# Mutating a minibinder against a Rummeliibacillus amidase

The starting design is a 70-residue minibinder that rests its first strand and second helix against a mostly loop-built surface of its target, N-acetylmuramoyl-L-alanine amidase from Rummeliibacillus. All structures and binding outcomes here are computed predictions, not measurements.

Target sequence: MLLCSLYLRGLKGLAKRNNKNTIKGELFMVNQFVISSGHGKYVQGAIGILNEVTEARKVVNRVYEILTNNYNGAGFKFHDDTSTTQSQNLSTIVNYHNSKTRILDISVHFNAATASATGSECLYYSELTLSAKMSKAMANALGITDRGAKERQELYFLRNTSKPAILLEVCFVTSEKDAAAYRENFERLCQAIAKVIADNLGYTKKAASISNATR

Starting design: MVKTEEQLQALLEKIKSLPLVSQYIIAADGDPKFGESGNPYRVYVYKDGEIERKEFKSEEEYDNFRLAQI

Predicted structure:
Amino acid sequence: MLLCSLYLRGLKGLAKRNNKNTIKGELFMVNQFVISSGHGKYVQGAIGILNEVTEARKVVNRVYEILTNNYNGAGFKFHDDTSTTQSQNLSTIVNYHNSKTRILDISVHFNAATASATGSECLYYSELTLSAKMSKAMANALGITDRGAKERQELYFLRNTSKPAILLEVCFVTSEKDAAAYRENFERLCQAIAKVIADNLGYTKKAASISNATR
Amino acid sequence: MVKTEEQLQALLEKIKSLPLVSQYIIAADGDPKFGESGNPYRVYVYKDGEIERKEFKSEEEYDNFRLAQI
Repeated sequence: MLLCSLYLRGLKGLAKRNNKNTIKGELFMVNQFVISSGHGKYVQGAIGILNEVTEARKVVNRVYEILTNNYNGAGFKFHDDTSTTQSQNLSTIVNYHNSKTRILDISVHFNAATASATGSECLYYSELTLSAKMSKAMANALGITDRGAKERQELYFLRNTSKPAILLEVCFVTSEKDAAAYRENFERLCQAIAKVIADNLGYTKKAASISNATR
Repeated sequence: MVKTEEQLQALLEKIKSLPLVSQYIIAADGDPKFGESGNPYRVYVYKDGEIERKEFKSEEEYDNFRLAQI
């Protein structure tokens, strides 16, 4: 079981990275992402100074908008408005991601712990390099501690999505420092997240003249 | 941050007023002002109309609990 599980996790990562569309970089407009908020309308997450579900949805919405309007990206966003149990919520989100043509899966969460806990991190199954870039980018955008990339192969989202996947922990909803930094730097944060995704997927910003000239 | 019993009750009443069948909530109270010895591993969980105050012996125990929710 363990050897089979480790092999499948390694193969999953290799298979996701060896897709010909990704290797050739062809048709960046078809290199799609799926980005979703953690938890759901009826299956809430952490609540502190910030409400995780509320804020994760705002981040997802803004990052999606940046990638599709300001970059030449294409993808899908998802918020679970239907599940009524945690088990349903976890499977509903993963099923949505797996139902889409895409090459990257992103989940947006917020963290919770003590009042003194602070910082951004990014959880991964196999995407160490991408997760480290993402954690650093969020932390720099907010001016808070970079807690780094952390391997969490047992997490349902990371284990059960069929493409390369990362899970963002933007900051701690329980930290006054983090909540203030997040509120003050929301746009900078979303631009930073979008840039990491765009660089990974080969998107470039739509300058109106550049985009129009290449039509 | 919840720092008083009144703030805790206000938060919990707000959560209970949501039109939900089931809800899973993690809220950590502030240390040390809300309570005891500054135990940083104390959370409130709302599920199926009930609120439970959970305490953990270590950060690792808390992290394992939290990560099981996502």

The binder's first strand lies along the target's Gln44–Ile47 loop. On the second helix, binder Tyr62 hydrogen-bonds to the backbone of target Ala112, while binder Arg66 hydrogen-bonds to target Asn111 and forms a salt bridge with Glu169. Binder Leu67 and Ile70 meet a patch around target Leu155. Each mutant is built on and compared with the template, the best design so far.

## I25A, I26L, A27V

In the binder's first strand, Ile25 rests against target Ile47, Ile26 lies against target Ala46, and Ala27 grazes Ile47. Predicted affinity is essentially unchanged, so the template stays. Binder Ala25 and Val27 make only slight contact, while Leu26 gains a backbone hydrogen bond with target Ile47, which may offset the lost packing.

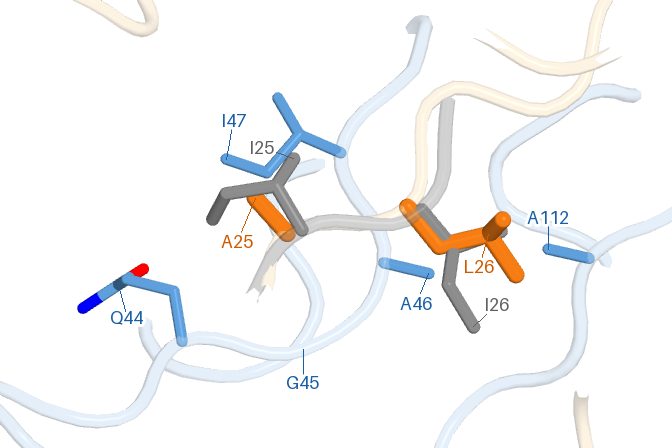
I26L and I25A near target Gly45, Ala46 and Ile47, with old side chains gray, new ones orange and target residues blue. In every panel, a dashed line is a polar contact in that particular model; the discussion ignores those that don't recur across predictions.

## M1F, I25T

The binder's terminal Met1 contacts target Ala115 and Glu176, and its Ile25 meets target Ile47. Predicted binding is about the same, and neither mutation is kept. Phe1 moves to target Gly48 and Thr174, and Thr25 only brushes Ile47. The binder's Ile25 side chain seems dispensable.

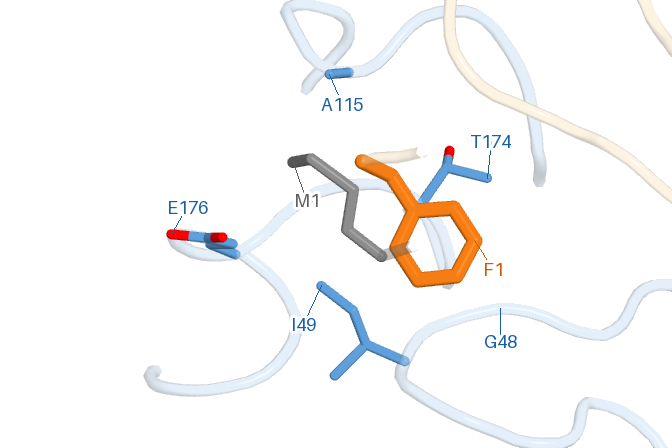
M1F near target Gly48, Ala115, Thr174 and Glu176.

## L20M, Q69P

Binder Leu20, in a loop, leans on target Tyr42, and binder Gln69, at the helix end, hydrogen-bonds to target Gln86 through backbone and side chain. The result is a large predicted loss, with no reliable placement of the binder. Proline lacks both a backbone NH and glutamine's amide, making it the likelier cause.

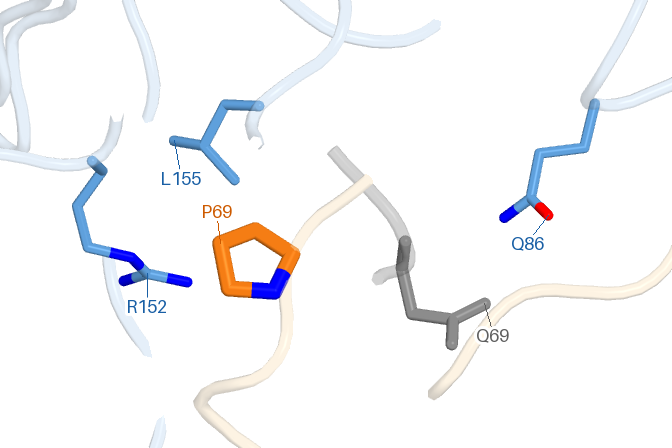
Q69P near target Gln86, Arg152 and Leu155.

## A27P, E50K

Binder Ala27 grazes target Ile47, while Glu50, in the binder's third strand, has no lasting target contact. Predicted affinity increases, and this mutant becomes the template.

The pose shifts. Binder Pro27 settles against target Ala113 and Thr174, and binder Glu59 gains a salt bridge with target Arg147, although binder Ala68 loses its hydrogen bond to target Gln86. Proline's compact ring plausibly suits these small neighbors. Binder Lys50 stays out of contact, but its charge could still contribute.

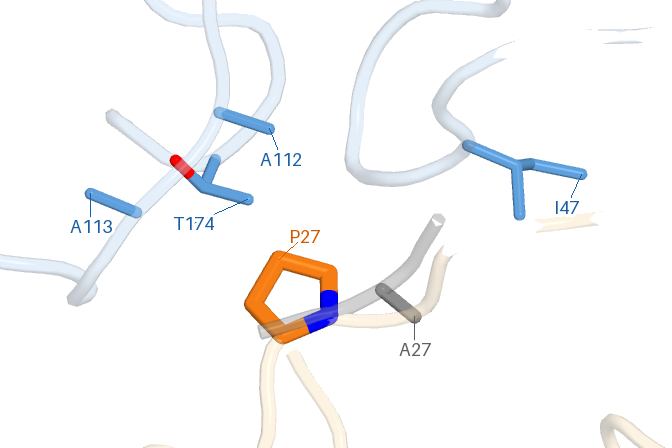
A27P near target Ile47, Ala113 and Thr174, with the old binder laid onto the new pose.

## L20G, Q23E, S58T

In this template, binder Leu20 brushes target Lys41 and Tyr42, and binder Gln23, in the first strand, brushes target Gln44, Gly45 and Gln86. The binder's loop residue Ser58 makes no steady contact. Predicted binding is weaker. Glu23 still skims the target's glutamines, but binder Ser22 loses its backbone pairing with target Tyr42. A negative charge may sit poorly against this uncharged surface.

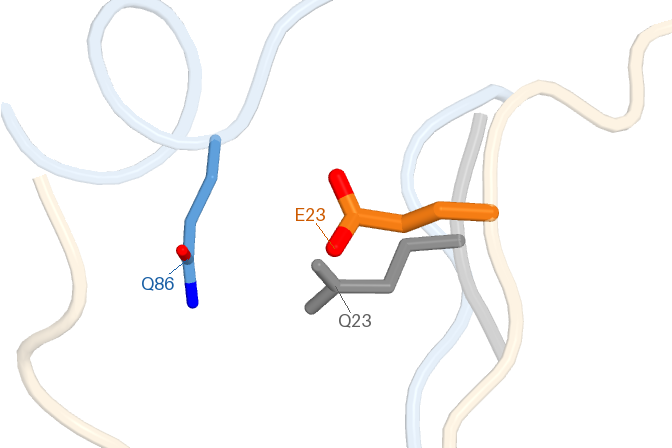
Q23E beside target Gln86.

## S22T, Q23E

Binder Ser22, just before the first strand, hydrogen-bonds to the backbone of target Tyr42, and Gln23 lightly contacts the same target loop. Predicted affinity is far lower, and the binder finds no dependable pose. Threonine retains serine's hydroxyl, so suspicion falls more on the added charge.

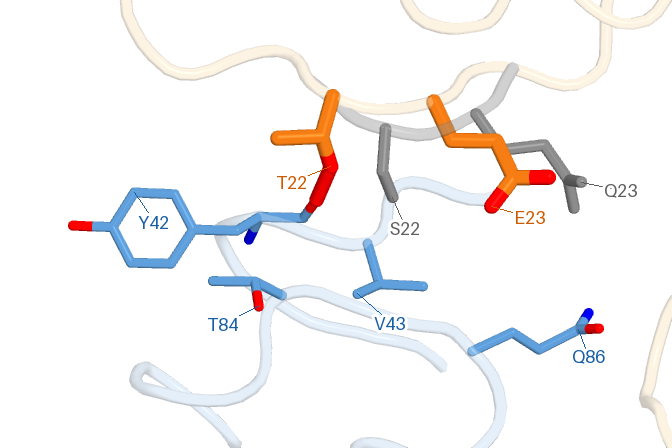
S22T and Q23E near target Tyr42, Val43, Thr84 and Gln86.

## Q23F, Y24M, P27A

Along the binder's first strand, Gln23 skims target Gln44, Tyr24 lies against target Gln44 and Ile47, and Pro27 meets target Ala113 and Thr174. Predicted affinity decreases. Phe23 and Met24 keep similar neighbors, but Ala27 no longer reaches Ala113. The pose shifts, and binder Glu59 loses a salt bridge with target Lys150. This fits a useful role for proline without isolating it.

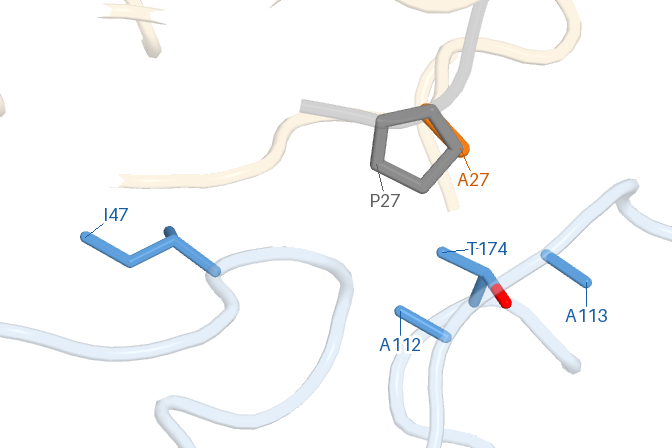
P27A near target Ile47, Ala112, Ala113 and Thr174.

## Q7E, Q23E

Gln7, in the binder's first helix, has no steady target contact, whereas Gln23 lightly touches target Gln44, Gly45 and Gln86. Predicted binding is much weaker, and no convincing complex forms. Both mutations add negative charge, but Glu23 is the likelier problem because that position faces the target.

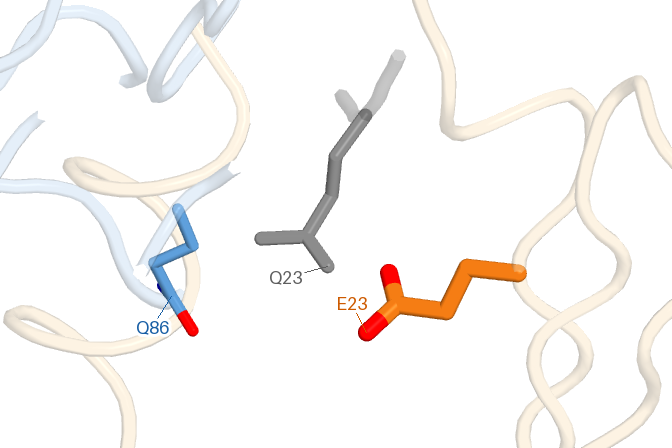
Q23E beside target Gln86, with the mutant laid onto the template's pose.

## L20Y, E59D, Y62Q

Binder Leu20 brushes target Lys41 and Tyr42. On the second helix, binder Glu59 forms salt bridges with target Arg147 and Lys150, and binder Tyr62 contacts and hydrogen-bonds to target Ala112. A large predicted loss follows, with the pose unresolved. Aspartate may be too short for the bridges, and glutamine cannot reproduce tyrosine's ring packing.

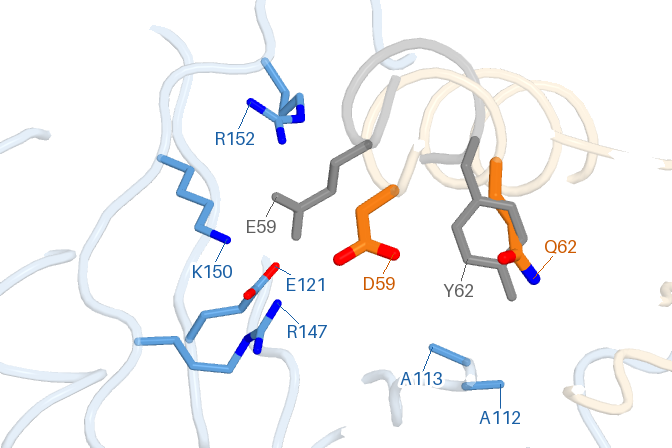
E59D and Y62Q near target Ala112, Arg147 and Lys150, with the mutant laid onto the template's pose.

## L20G, Q23E

Binder Leu20 and Gln23 both lightly contact the target's Lys41–Gly45 stretch. Predicted affinity is lower. Gly20 and Glu23 remain in slight contact, and binder Met1 leaves target Thr174. The earlier loss with this pair evidently does not require S58T, though these small contact changes explain little.

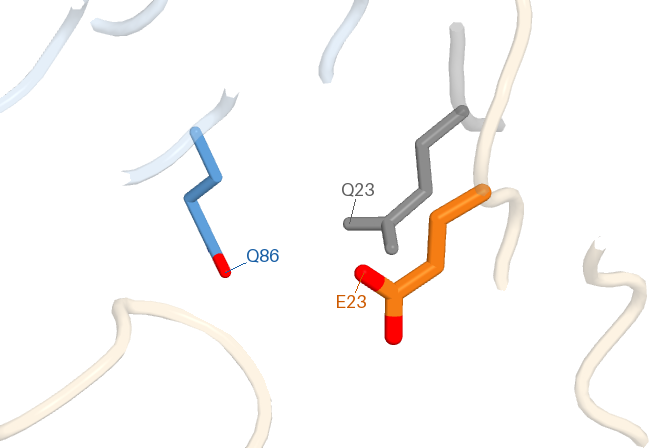
Q23E beside target Gln86.

## I26L, D63T, R66T

Binder Ile26 grazes target Ile47. On the second helix, binder Asp63 pairs with target Arg152, and binder Arg66 engages target Asn111 and Glu169. Predicted affinity falls sharply, leaving no trustworthy pose. I26L was tolerated earlier, so the likelier cause is replacing salt-bridging residues with short, neutral threonines.

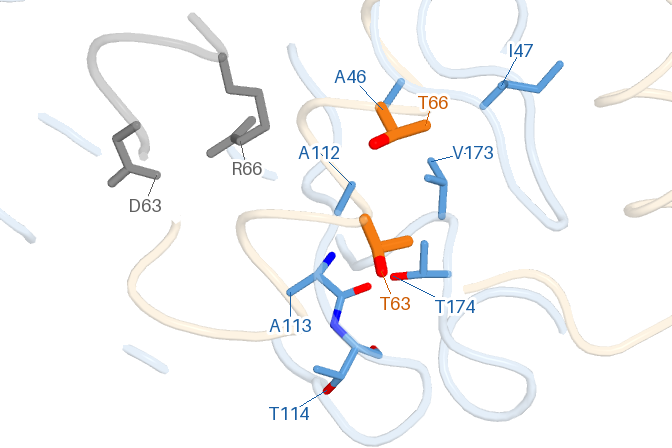
D63T and R66T, with the mutant laid onto the template's pose and target Ala46, Ile47, Ala112 and Thr174 among the residues drawn.

## I25A, R66V, L67F

Binder Ile25 pairs through its backbone with target Gly45 and Ile47, and binder Arg66 reaches target Asn111 and Glu169. Binder Leu67 nestles against target His109, Leu155 and Leu167. Predicted binding is far weaker, and the binder's position is uncertain. Alanine can keep backbone bonds, but valine cannot supply arginine's charge, and phenylalanine may crowd the leucine's site.

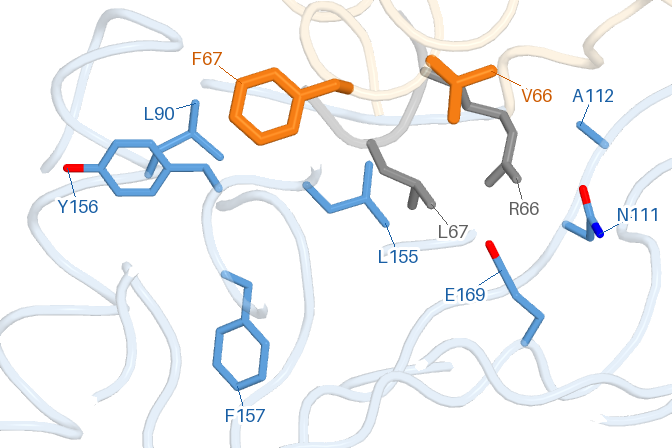
L67F and R66V near target Asn111, Leu155 and Glu169, with the mutant laid onto the template's pose.

## Q23E, N39K

Binder Gln23 skims target Gln44, Gly45 and Gln86, while the binder's loop residue Asn39 has no stable contact. Predicted affinity drops steeply, with no credible pose. Net charge is unchanged, which suggests a local problem with Glu23. Among the Q23E mutants, only those also carrying L20G hold a pose, perhaps because a flexible loop accommodates the glutamate.

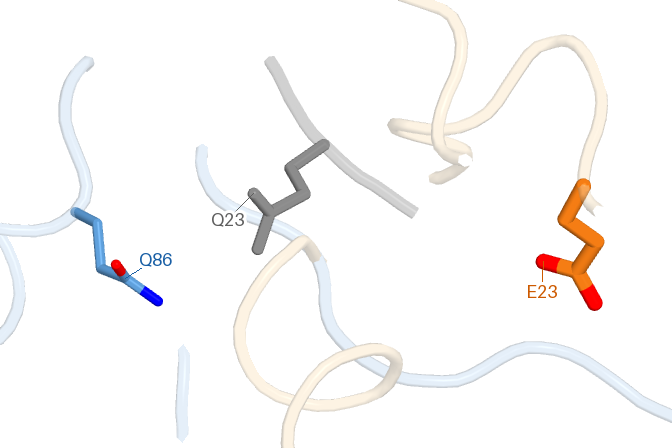
Q23E beside target Gln86, with the mutant laid onto the template's pose.

## D29M, D63Y, R66S

The binder's loop residue Asp29 contacts target Thr114 and hydrogen-bonds to the backbone of Ala115. Binder Asp63 and Arg66 pair with target Arg152 and Glu169, respectively. The predicted loss is large, and no pose is well supported. All three replacements remove a charged group that bonds to the target, so any could be responsible.

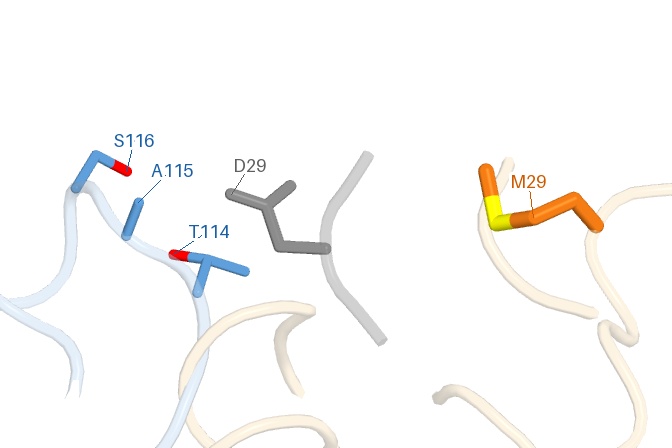
D29M near target Thr114, Ala115 and Ser116, with the mutant laid onto the template's pose.

## E59K, D63N

Binder Glu59 and Asp63 face target Arg147, Lys150 and Arg152, though target Glu121 also lies close. Predicted affinity is much lower, without a reliable pose. Reversing one charge and neutralizing the other probably costs more in salt bridges than it saves in repulsion from Glu121.

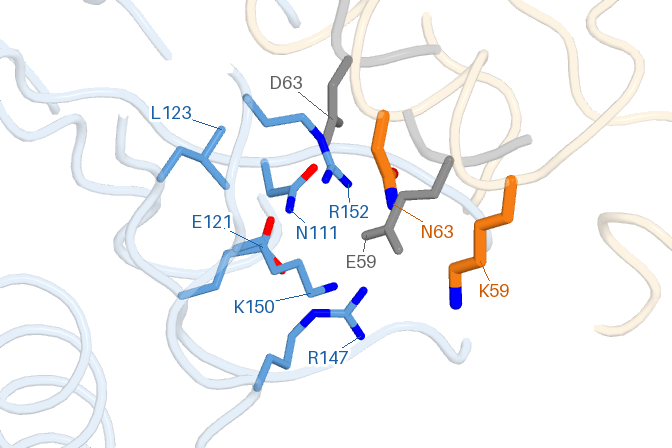
E59K and D63N near target Glu121, Arg147, Lys150 and Arg152, with the mutant laid onto the template's pose.

## E59Q, A68L

Binder Glu59 bridges target Arg147 and Lys150, and binder Ala68, late in the helix, sits against target Gln86 and Leu90. Predicted binding weakens greatly, and the binder has no settled placement. Glutamine keeps glutamate's length but loses its charge, while leucine may overfill the space around alanine.

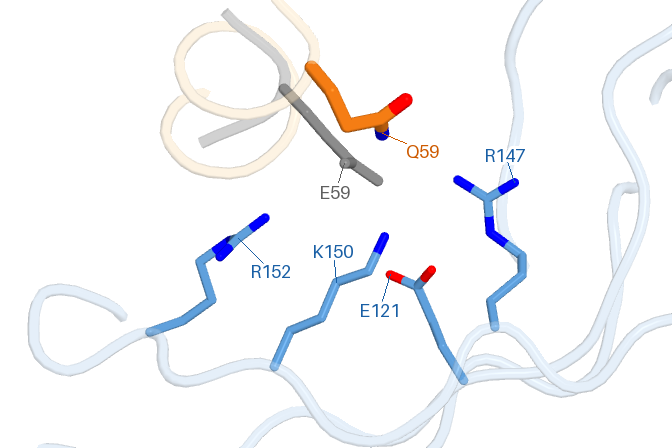
E59Q near target Arg147, Lys150 and Arg152, with the mutant laid onto the template's pose.

## L20G, S22T, F65W

Binder Leu20 brushes target Lys41 and Tyr42, binder Ser22 hydrogen-bonds to Tyr42, and Phe65, on the binder's second helix, grazes target Gln86. The outcome is a large predicted gain, and this mutant becomes the template.

Thr22 keeps the bonds to target Tyr42 and adds packing and a backbone-directed hydrogen bond at target Thr84. Binder Gln23 now also pairs with Tyr42 and contacts target Val43, while binder Leu11 reaches target Ile47. Glycine may let the loop settle, with threonine's methyl adding contact. Trp65 has no steady target contact, so any effect is probably indirect. L20G and S22T each lost earlier alongside Q23E, a reminder that a losing mutant does not condemn all its mutations.

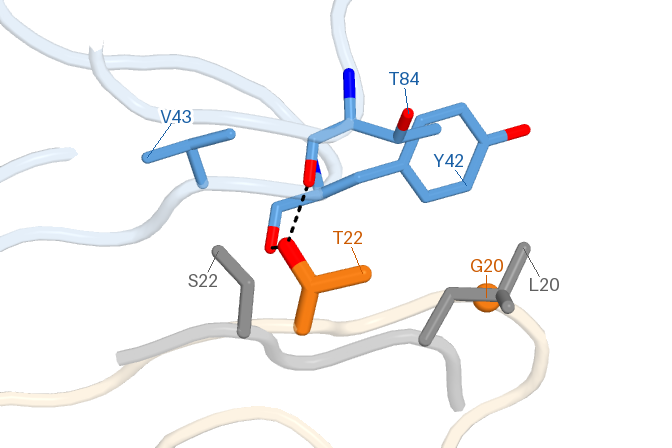
S22T and L20G near target Tyr42, Val43 and Thr84.

## Q23Y, I25L, Q69H

Binder Gln23 now hydrogen-bonds to the backbone of target Tyr42 and Gln44, and binder Ile25 pairs with target Gly45 and Ile47. The backbone of binder Gln69 bonds to target Gln86. Predicted affinity decreases greatly, and the template stays. Tyr23 only grazes target Gln44, Leu25 moves to target Ala112, and His69 merely brushes Gln86. The strand pairing is lost at both positions, possibly because tyrosine is too bulky.

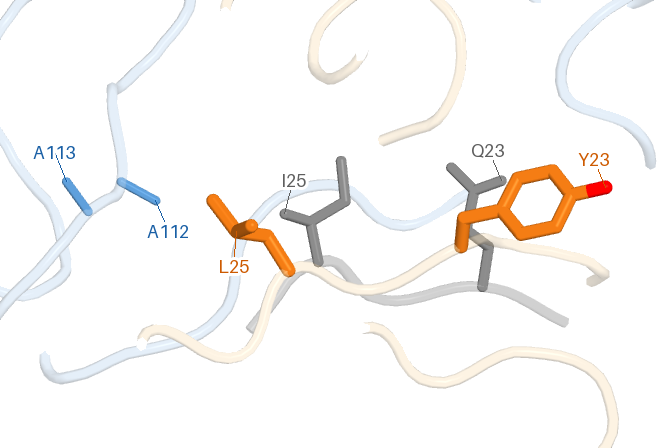
Q23Y and I25L near target Ala112 and Ala113, with the old binder laid onto the new pose.

## The final design

The best design carries L20G, S22T, A27P, E50K and F65W. Its predicted binding is far stronger than the starting design's, and its interface is modelled with confidence.

Final sequence: MVKTEEQLQALLEKIKSLPGVTQYIIPADGDPKFGESGNPYRVYVYKDGKIERKEFKSEEEYDNWRLAQI

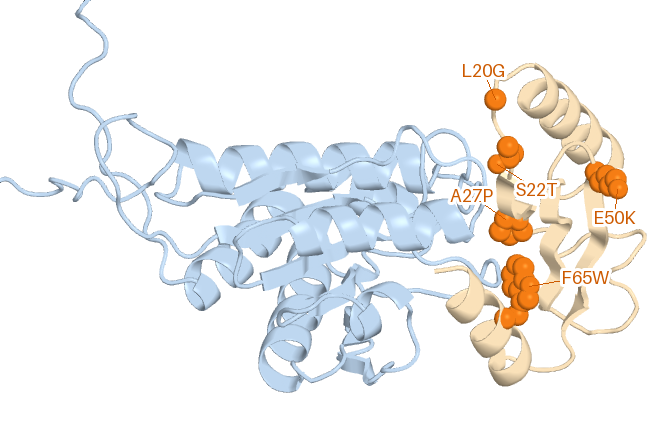
The final complex, with the target pale blue, the binder pale orange and side chains that differ from the start as orange spheres.

## What this target wants

The predictions favor a binder strand that pairs with the backbone of target Tyr42–Ile47. On the binder, they favor Gly20 with Thr22 leading into that strand, a neutral glutamine at 23, and a compact proline at 27 against target Thr174. Position 25 contributes mainly backbone and tolerated smaller side chains in the starting design.

On the binder's helix, they favor aromatic Tyr62 against target Ala112, long, positive Arg66 reaching target Asn111 and Glu169, and aliphatic Leu67 and Ile70 around target Leu155. Acids at binder positions 59 and 63 appear worth keeping, although their salt bridges are not among the final design's main contacts.

The predictions argue against glutamate or aromatics at binder position 23, short neutral residues at 66, extra bulk at 67 or 68, and proline at 69. These preferences are inferences, since every mutant combines several mutations.